# Shaping a minibinder against a type 1 glutamine amidotransferase

Our target was a bacterial type 1 glutamine amidotransferase.

Target sequence: MAKTLRGLRVAVLAADGFEQVELTVPLKALRNAGAHVEVVSVHAGSLRGMNGLEPGKEVRVDRRVSAVGVQDYDALFIPGGFVSPDLLRQSDAVRELVRAFDEAGLPIGTLCHGPWVLASAGLTRGRHLTSWPGIRDDLTNAGARWEDLSVVRDGNWVSSRGPQDLTHFVPALLSLYAESEAAARARARVRARWARRAAGLAALGLAGLALRQRRAGALAWG

Starting binder sequence: MRMSAKEMFELFTEVTGEDILLEVFEDLYDDFKTDEKLLDYFYRMFPLSDEAYDKILEKIKEY

A model of the two together, with the target as the first chain:
């Protein structure tokens, strides 16, 4: 069975203080499904995860937000934690990048406090979502319709409330991405690359056969 | 002696009736030095009811 997200380029947008399992569990699932995943942040180096109030694991930053554009990716994922989204939402570069994803209709997954970033980018008016319940009023005041559900899907967005929802969120995230036009384009890119390789190998094989036939003919006369 | 991540997952599922991903337990396991500290994370963050917390804690202490 071919991997459902083969060739899909995913930006995971995070900063220090991400809730560890909200980044690491979906990231592993995306990669297992065939996606090329990069961690994008406001700083280079590594990001410190949290397990609630306790420091957790670090993850390496692949790209700074200042060095990328929406054209580099097919989909966006914003994990939660109450520190990471708050750091991200302050950045003009982050807000511009997230706006560009949404303007392009590219799929966006988020959970917990991650929707703070969408609100600070000015994207939540008239949209349906969920989040960590503690930021419901922030999102409602920013014009969203907040729903108390384990998963909310609204067009190109999928959202969940927190780590307790991961069992439902991860499959929903994978489905949103796999069903997207971006995933269809990613699969087409992979097929085109393999078609060129196959044509190139066939050409080399025919050249090799032609050389052997010439050599065999020379030996028969010689 | 500490329960494995899989044993903790099975205990939580049995007590709570919730379908919590094994991958969550495997990811968190080594970040916490004791089963009680891992339980405390779930108690606060999911959260767990007081009843579920008490039942799981009892099983951890009996292990």
């Amino acid at each position: 069975m071919a991997k459902t997200l083969r060739g899909l380029r995913v930006a995971v947008l995070a900063a220090d203080g991400f809730e560890q399992v909200e980044l690491t569990v979906p990231l592993k699932a995306l990669r297992n499904a065939g996606a090329h995943v990069e961690v994008v942040s406001v700083h280079a180096g590594s990001l410190r995860g949290m397990n609630g109030l306790e420091p957790g694991k670090e993850v390496r930053v692949d790209r700074r937000v200042s060095a990328v554009g929406v054209q580099d990716y097919d989909a966006l994922f914003i994990p939660g934690g109450f520190v990471s989204p708050d750091l991200l939402r302050q950045s003009d570069a982050v807000r511009e990048l997230v706006r560009a994803f949404d303007e392009a209709g590219l799929p966006i997954g988020t959970l917990c406090h991650g929707p703070w970033v969408l609100a600070s980018a000015g994207l939540t008016r008239g949209r349906h979502l969920t989040s960590w319940p503690g930021i419901r009023d922030d999102l409602t005041n920013a014009g969203a319709r907040w729903e108390d559900l384990s998963v909310v899907r609204d067009g190109n967005w999928v959202s969940s409330r927190g780590p307790q929802d991961l069992t439902h969120f991860v499959p929903a995230l994978l489905s949103l991405y796999a069903e997207s036009e971006a995933a269809a384009r990613a699969r087409a890119r992979v097929r085109a690359r393999w078609a060129r390789r196959a044509a190139g190998l066939a050409a080399l094989g025919l050249a090799g056969l032609a050389l052997r036939q010439r050599r065999a003919g020379a030996l028969a006369w010689g | 002696m500490r329960m494995s991540a899989k044993e903790m997952f099975e205990l939580f599922t049995e007590v709570t009736g919730e379908d919590i991903l094994l991958e969550v337990f495997e990811d968190l396991y080594d970040d916490f030095k004791t089963d009680e500290k891992l339980l405390d994370y779930f108690y606060r963050m999911f959260p767990l009811s007081d009843e579920a917390y008490d039942k799981i804690l009892e099983k951890i202490k009996e292990y």

Every structure and effect on binding that I describe came from computational prediction, and none was measured at the bench.

## The binder's second and third helices

The first step made four substitutions in the binder: Asp27→Tyr, Leu28→Met, Tyr43→Lys and Arg44→Met. Due to these, the predicted interaction was reinforced, and the variant became the running best.

Asp27, on the second helix, had hydrogen-bonded to target Gln20, Thr24 and Lys57. The binder now shifted, and Tyr27 lay against target Val25, Lys28 and Ala29, whose hydrocarbon portions plausibly suited a ring. Binder Met28 kept the leucine's contact with target Val21 but lost Asn51. On the third helix, Met44 reached target Gly52, where arginine had found no lasting partner, while position 43 stayed out of contact. We cannot credit any one substitution.

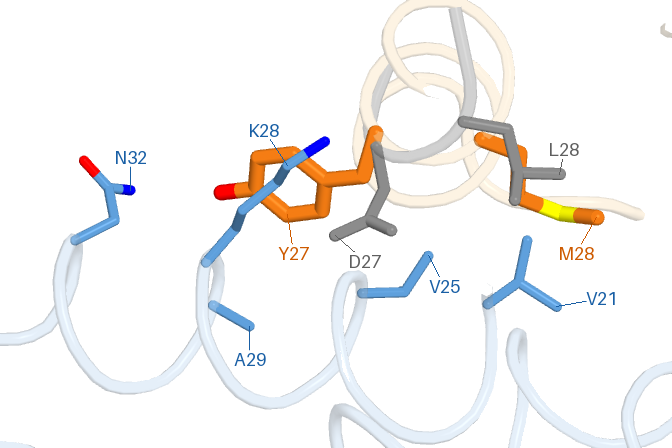
Asp27→Tyr and Leu28→Met near target Val21, Val25, Lys28 and Ala29, with the old binder overlaid on the new pose, old side chains gray, new ones orange and target residues blue. These views use one predicted model apiece and draw its polar contacts as dashes; the text follows the consensus of the predictions, so the two can differ.

Step two tried Asp19→Glu, Met28→Ile, Phe32→Glu and Met45→Gln. Predicted affinity for this variant went down sharply. The binder could not be placed reliably, so I can give you only the old contacts. Its Met28 and Phe32 had both touched target Val21, and its Met45 had met target Pro163. Bringing charged or polar groups to those nonpolar partners may have been costly.

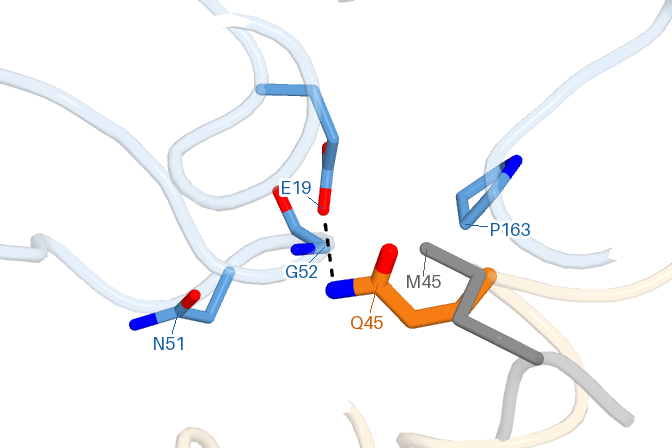
Met45→Gln beside target Glu19, Asn51, Gly52 and Pro163.

Step three paired Glu23→Tyr with Tyr27→Glu. Seemingly, the variant's modelled affinity was far lower than that of the running best. Binder position 23 merely traded a glancing contact with target Asn32 for one with Val170. Glu27 formed a salt bridge with target Lys28 but no longer reached Ala29, while binder Asp31 lost its own bridge to that lysine and its packing against target Thr24. Perhaps the ring at 27 had helped seat the whole helix.

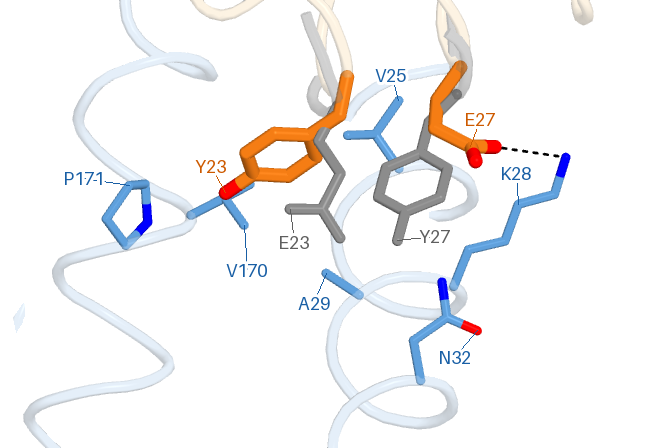
Tyr27→Glu and Glu23→Tyr with target Val25, Lys28, Ala29, Asn32 and Val170.

Step four brought Ile20→Val and Met45→Ala. Within the binder, this pair increased predicted affinity for the target, and both were carried into the new running best. In the loop before the second helix, Val20 only grazed target Thr167, where isoleucine had rested against it. Ala45 still touched target Pro163, and binder Tyr41 gained packing against target Glu19. A smaller residue at 45 may have let the third helix settle, although neither substitution was tested alone.

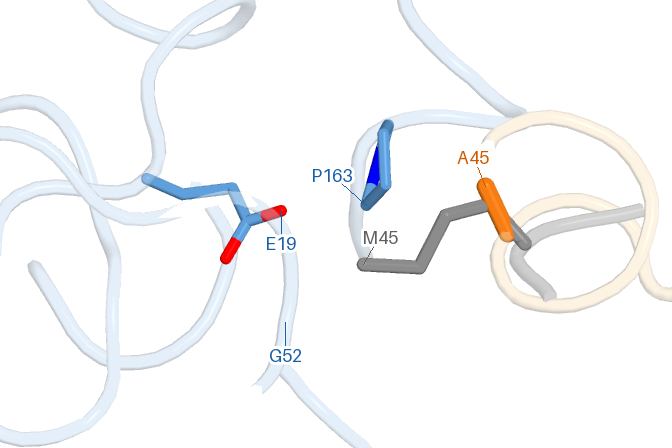
Met45→Ala beside target Glu19, Gly52 and Pro163.

## The two ends of the second helix

Step five changed two binder loop residues, through Leu21→Gln and Phe32→Asn. Due to these substitutions, the computed interaction was severely undermined, and no dependable arrangement emerged. Leu21 had leaned on target Pro171 while its backbone hydrogen-bonded to target Thr167, and Phe32 had covered target Val21 and Asn51. Polar amides were probably poor replacements for the hydrophobic side chains flanking the helix.

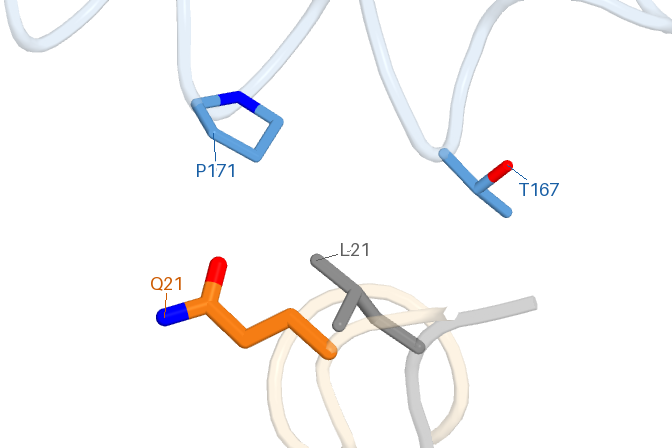
Leu21→Gln beside target Thr167 and Pro171.

Step six combined Asp31→Thr, Phe32→Arg, Met44→Val and Ala45→Ile. Predicted affinity for the variant fell steeply, and its position on the target was uncertain. Consider what binder Asp31 had been doing: it hydrogen-bonded to target Gln20 and Thr24 and formed salt bridges with target Lys28 and Lys57. Threonine could not supply that negative charge, and arginine next door added a positive one. The branched replacements on the third helix may also have contributed.

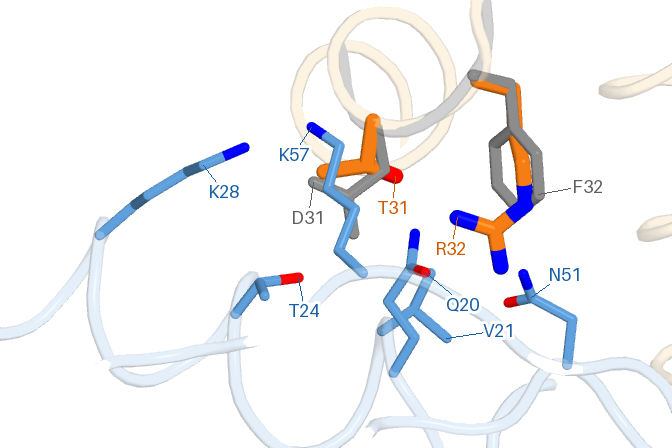
Asp31→Thr and Phe32→Arg with target Gln20, Val21, Thr24, Lys28, Asn51 and Lys57.

In step seven came Asp31→Lys, Tyr41→Ile, Met44→Asn and Ala45→His. Compared with the running best, this variant's predicted affinity appeared much lower. No trustworthy placement was found, but I would expect a lysine at 31 to be repelled by target Lys28 and Lys57. Binder Tyr41, meanwhile, had hydrogen-bonded to target Glu19 and nestled among target Val21, Asn51 and Pro163. Isoleucine offered neither its hydroxyl nor its reach.

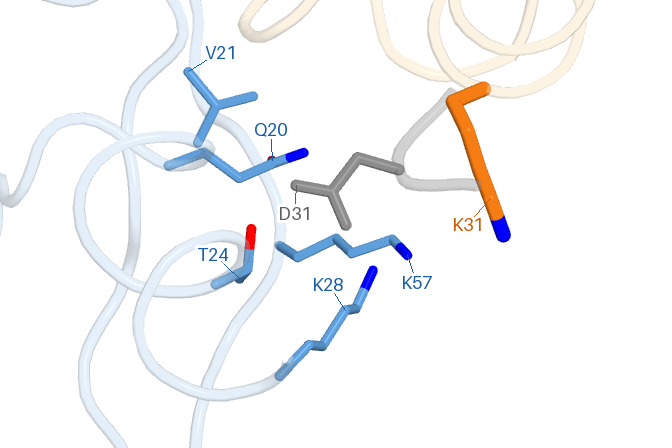
Asp31→Lys with target Gln20, Thr24, Lys28 and Lys57.

## Along the target helix bearing Lys28

Step eight introduced Thr13→Ser, Leu21→His, Tyr27→Glu and Pro47→Asn. Within the binder, these changes greatly decreased its modelled affinity. Positions 13 and 47 had no persistent target contact before or after. His21 hydrogen-bonded to target Thr167 but gave up Pro171. Glu27 again paired with target Lys28, losing the tyrosine's contacts with target Ala29 and Asn32, and again binder Asp31 lost its bridge to that lysine. The new polar contacts apparently did not repay what was surrendered.

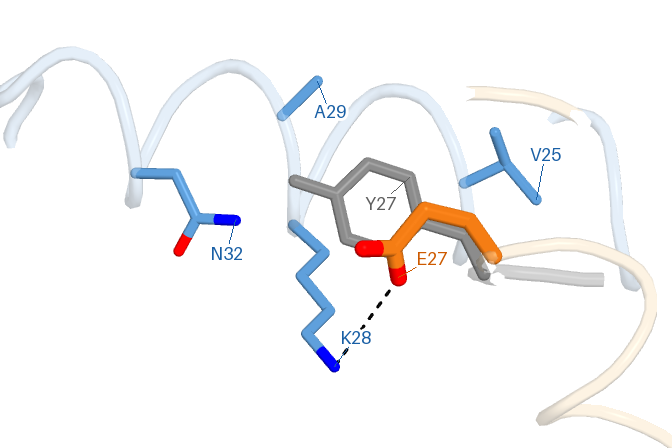
Tyr27→Glu beside target Val25, Lys28, Ala29 and Asn32.

Step nine tested Val20→Ala, Tyr27→Ala, Phe32→Trp and Ala45→Glu. Due to this set, the predicted interaction was badly weakened. With no credible structure, we can only reason from the running best. Alanine at 27 removed the ring that had lain along the target helix and hydrogen-bonded to its Asn32. Tryptophan may have been too bulky beside target Val21, and glutamate too polar beside target Pro163.

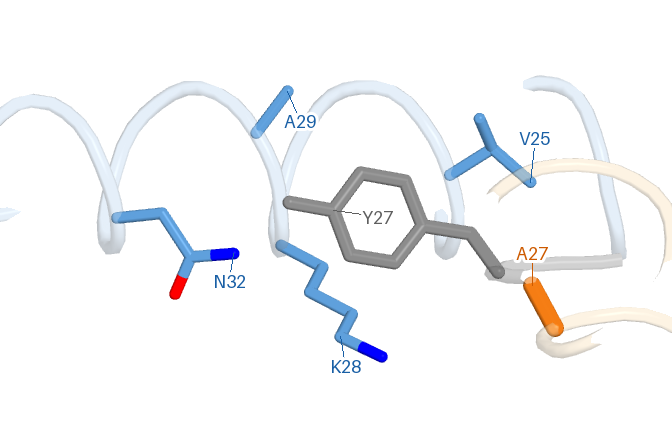
Tyr27→Ala beside target Val25, Lys28, Ala29 and Asn32.

For step ten, the substitutions were Leu21→Phe, Tyr27→Ala, Asp30→Leu and Phe46→Leu. Predicted affinity dropped a long way. Phe21 still met target Pro171 but lost the backbone hydrogen bond to target Thr167, and Ala27 retained only target Val25 and Lys28. Leu30 settled against that lysine, and Leu46 stayed on target Gln164.

Notice that binder Asp31 lost its bridge to target Lys28 here too, with no glutamate at 27 to compete for it. That fitted the idea that Tyr27 helped position the helix.

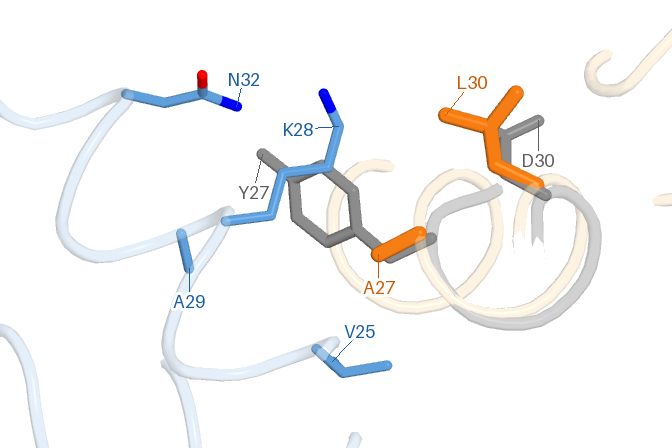
Tyr27→Ala and Asp30→Leu with target Val25, Lys28, Ala29 and Asn32.

Step eleven joined Asp30→Asn with Asp31→Thr. The variant's computed affinity seemed far below that of the running best, and its placement was unresolved. Both substitutions removed a negative charge near target Lys28 and Lys57. Binder Asp30 had only skimmed those lysines, whereas Asp31 had formed salt bridges with both. I therefore suspect position 31 mattered more, though this pair could not prove it.

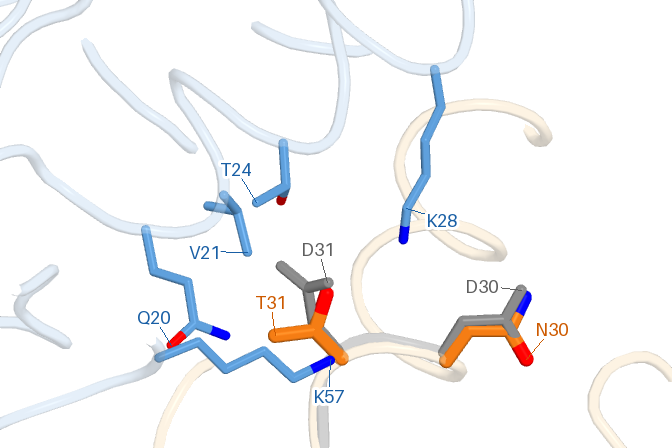
Asp31→Thr and Asp30→Asn with target Gln20, Thr24, Lys28 and Lys57.

Step twelve made Val20→Asn, Leu21→Tyr, Tyr27→Gln and Asp31→Tyr. These changes within the binder sharply reduced its expected affinity. The binder moved on the target and did find hydrogen bonds, from Asn20 to target Thr167 and from Gln27 to target Gln20, Thr24 and Val25. But Tyr21 scarcely reached the target, and Tyr31 lay against target Gln20, Gly56 and Lys57 without salt bridges. Binder Phe32 and Tyr41 also both left target Val21. Those losses presumably outweighed the gains.

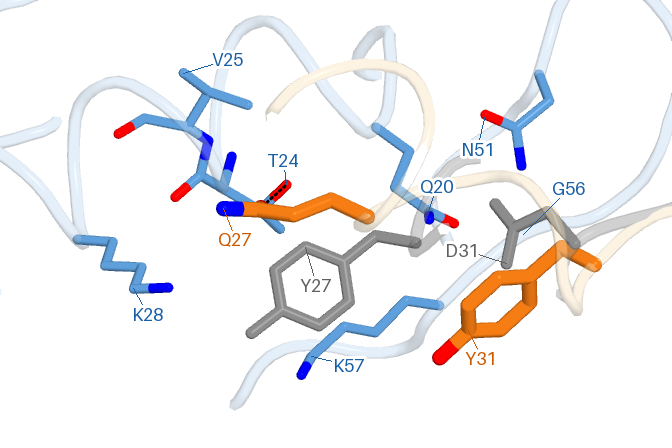
Asp31→Tyr and Tyr27→Gln with target Gln20, Thr24, Val25, Gly56 and Lys57, the old binder overlaid on the new pose.

## Around target Val21, Asn51 and Pro163

Step thirteen took Asp19→His together with Phe32→Ala. Due to the pair, the modelled interaction was heavily undermined, leaving no convincing complex. Binder Asp19 had only brushed target Thr167 and His168, while Phe32 had sat against target Val21 and Asn51. A methyl group could hardly fill the space of a phenyl ring, so position 32 was the likelier cause.

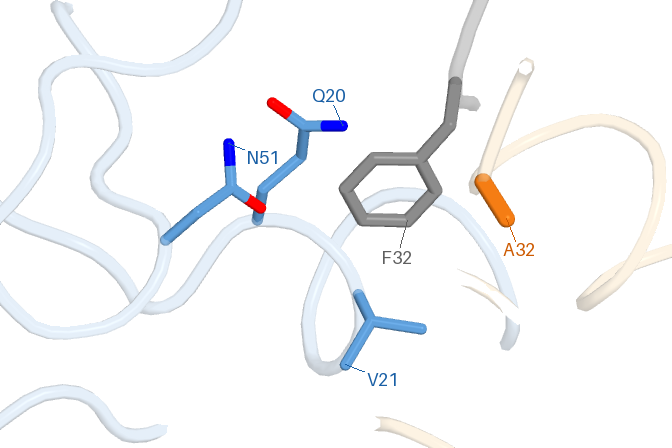
Phe32→Ala beside target Gln20, Val21 and Asn51.

Step fourteen comprised Val20→His, Tyr41→Arg, Ala45→His and Phe46→Tyr. Predicted affinity for this variant went down markedly. You might have expected Arg41 to pair with target Glu19, but no reliable arrangement appeared to support that. The tyrosine had served both that glutamate and the nonpolar target residues Val21 and Pro163, a double role that arginine may have filled poorly. Histidine at 45 could also have crowded the proline.

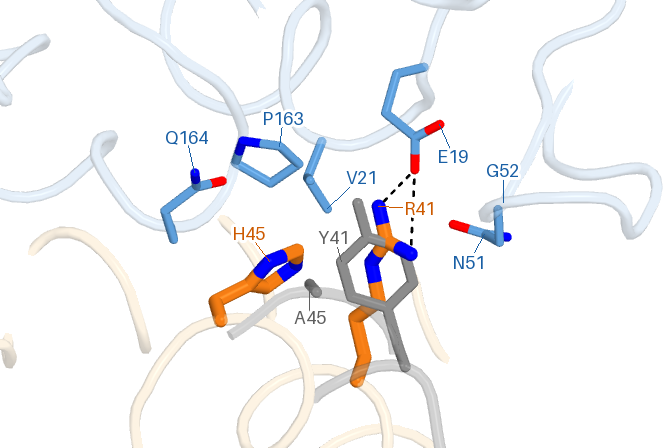
Tyr41→Arg and Ala45→His with target Glu19, Val21, Asn51 and Pro163.

Step fifteen tried Phe32→Leu and Ala45→Trp. Seemingly, predicted affinity was much lower than for the running best. Leu32 held on to target Val21 but lost Asn51, while Trp45 spread beyond target Pro163 to Trp132 and Gln164. Farther away, the backbone hydrogen bonds from binder Leu21 to target Thr167 and from binder Tyr27 to target Lys28 disappeared. The large ring may have gained its local contacts at the expense of the overall fit, though the leucine could share responsibility.

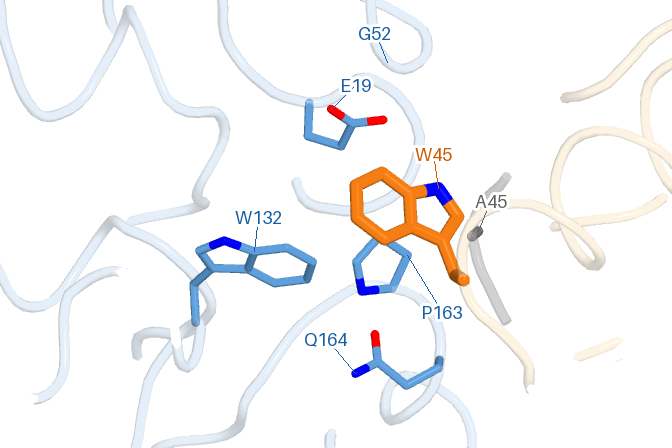
Ala45→Trp beside target Trp132, Pro163 and Gln164.

Step sixteen brought Val20→Ser, Asp30→Trp, Asp31→Gly and Ala45→Gln. Within the binder, these substitutions strongly decreased computed affinity, and the new contacts could not be established. Glycine removed the carboxylate that had engaged target Lys28 and Lys57, and its flexibility may have loosened the second helix. Tryptophan took away the neighbouring negative charge as well.

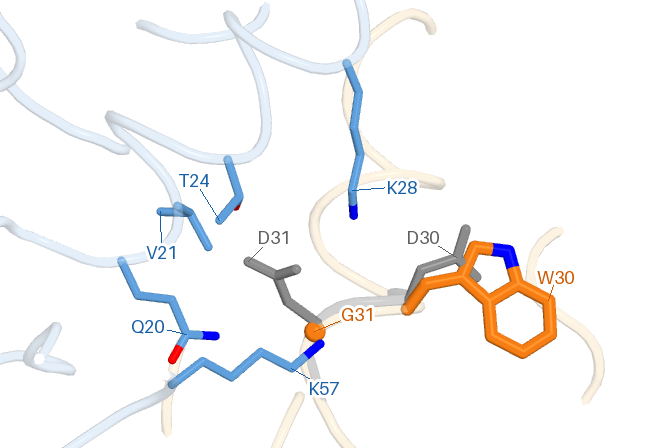
Asp31→Gly and Asp30→Trp with target Gln20, Thr24, Lys28 and Lys57.

## The interface as a whole

The best design overall was the one from step four. It carried Asp27→Tyr, Leu28→Met, Tyr43→Lys and Arg44→Met, followed by Ile20→Val and Met45→Ala. It was predicted to bind better than the starting binder, and its interface was modelled with confidence.

Final binder sequence: MRMSAKEMFELFTEVTGEDVLLEVFEYMYDDFKTDEKLLDYFKMAFPLSDEAYDKILEKIKEY

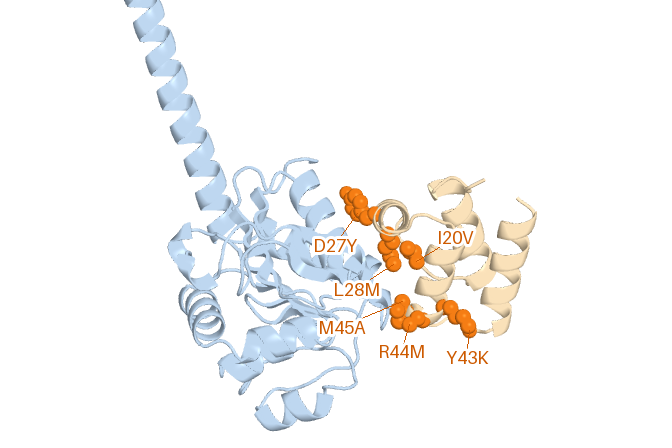
The whole final complex, with the target pale blue, the binder pale orange and side chains that differ from the start as orange spheres.

So what did this target want? Substitutions always came in groups, so my reading of each position is an inference. The predictions favored an aspartate at binder position 31, serving target Gln20, Thr24, Lys28 and Lys57, with aromatic residues around it. These were Tyr27 along target Val25, Lys28, Ala29 and Asn32, Phe32 over target Val21 and Asn51, and Tyr41 sharing that patch while hydrogen-bonding to target Glu19.

The favored design supported this core with nonpolar side chains: Leu21 on target Pro171, Val24 by target Leu166 and Val170, Met28 on target Val21, Met44 on target Gly52 and Phe46 on target Gln164. Against target Pro163, a small alanine at 45 sufficed.

The predictions disfavored designs that removed or reversed the charge at 31, replaced the rings at 27, 32 or 41, made position 21 polar, or put bulky or polar groups at 45. Above all, they favored keeping these contacts together over gaining a new salt bridge or hydrogen bond at their expense.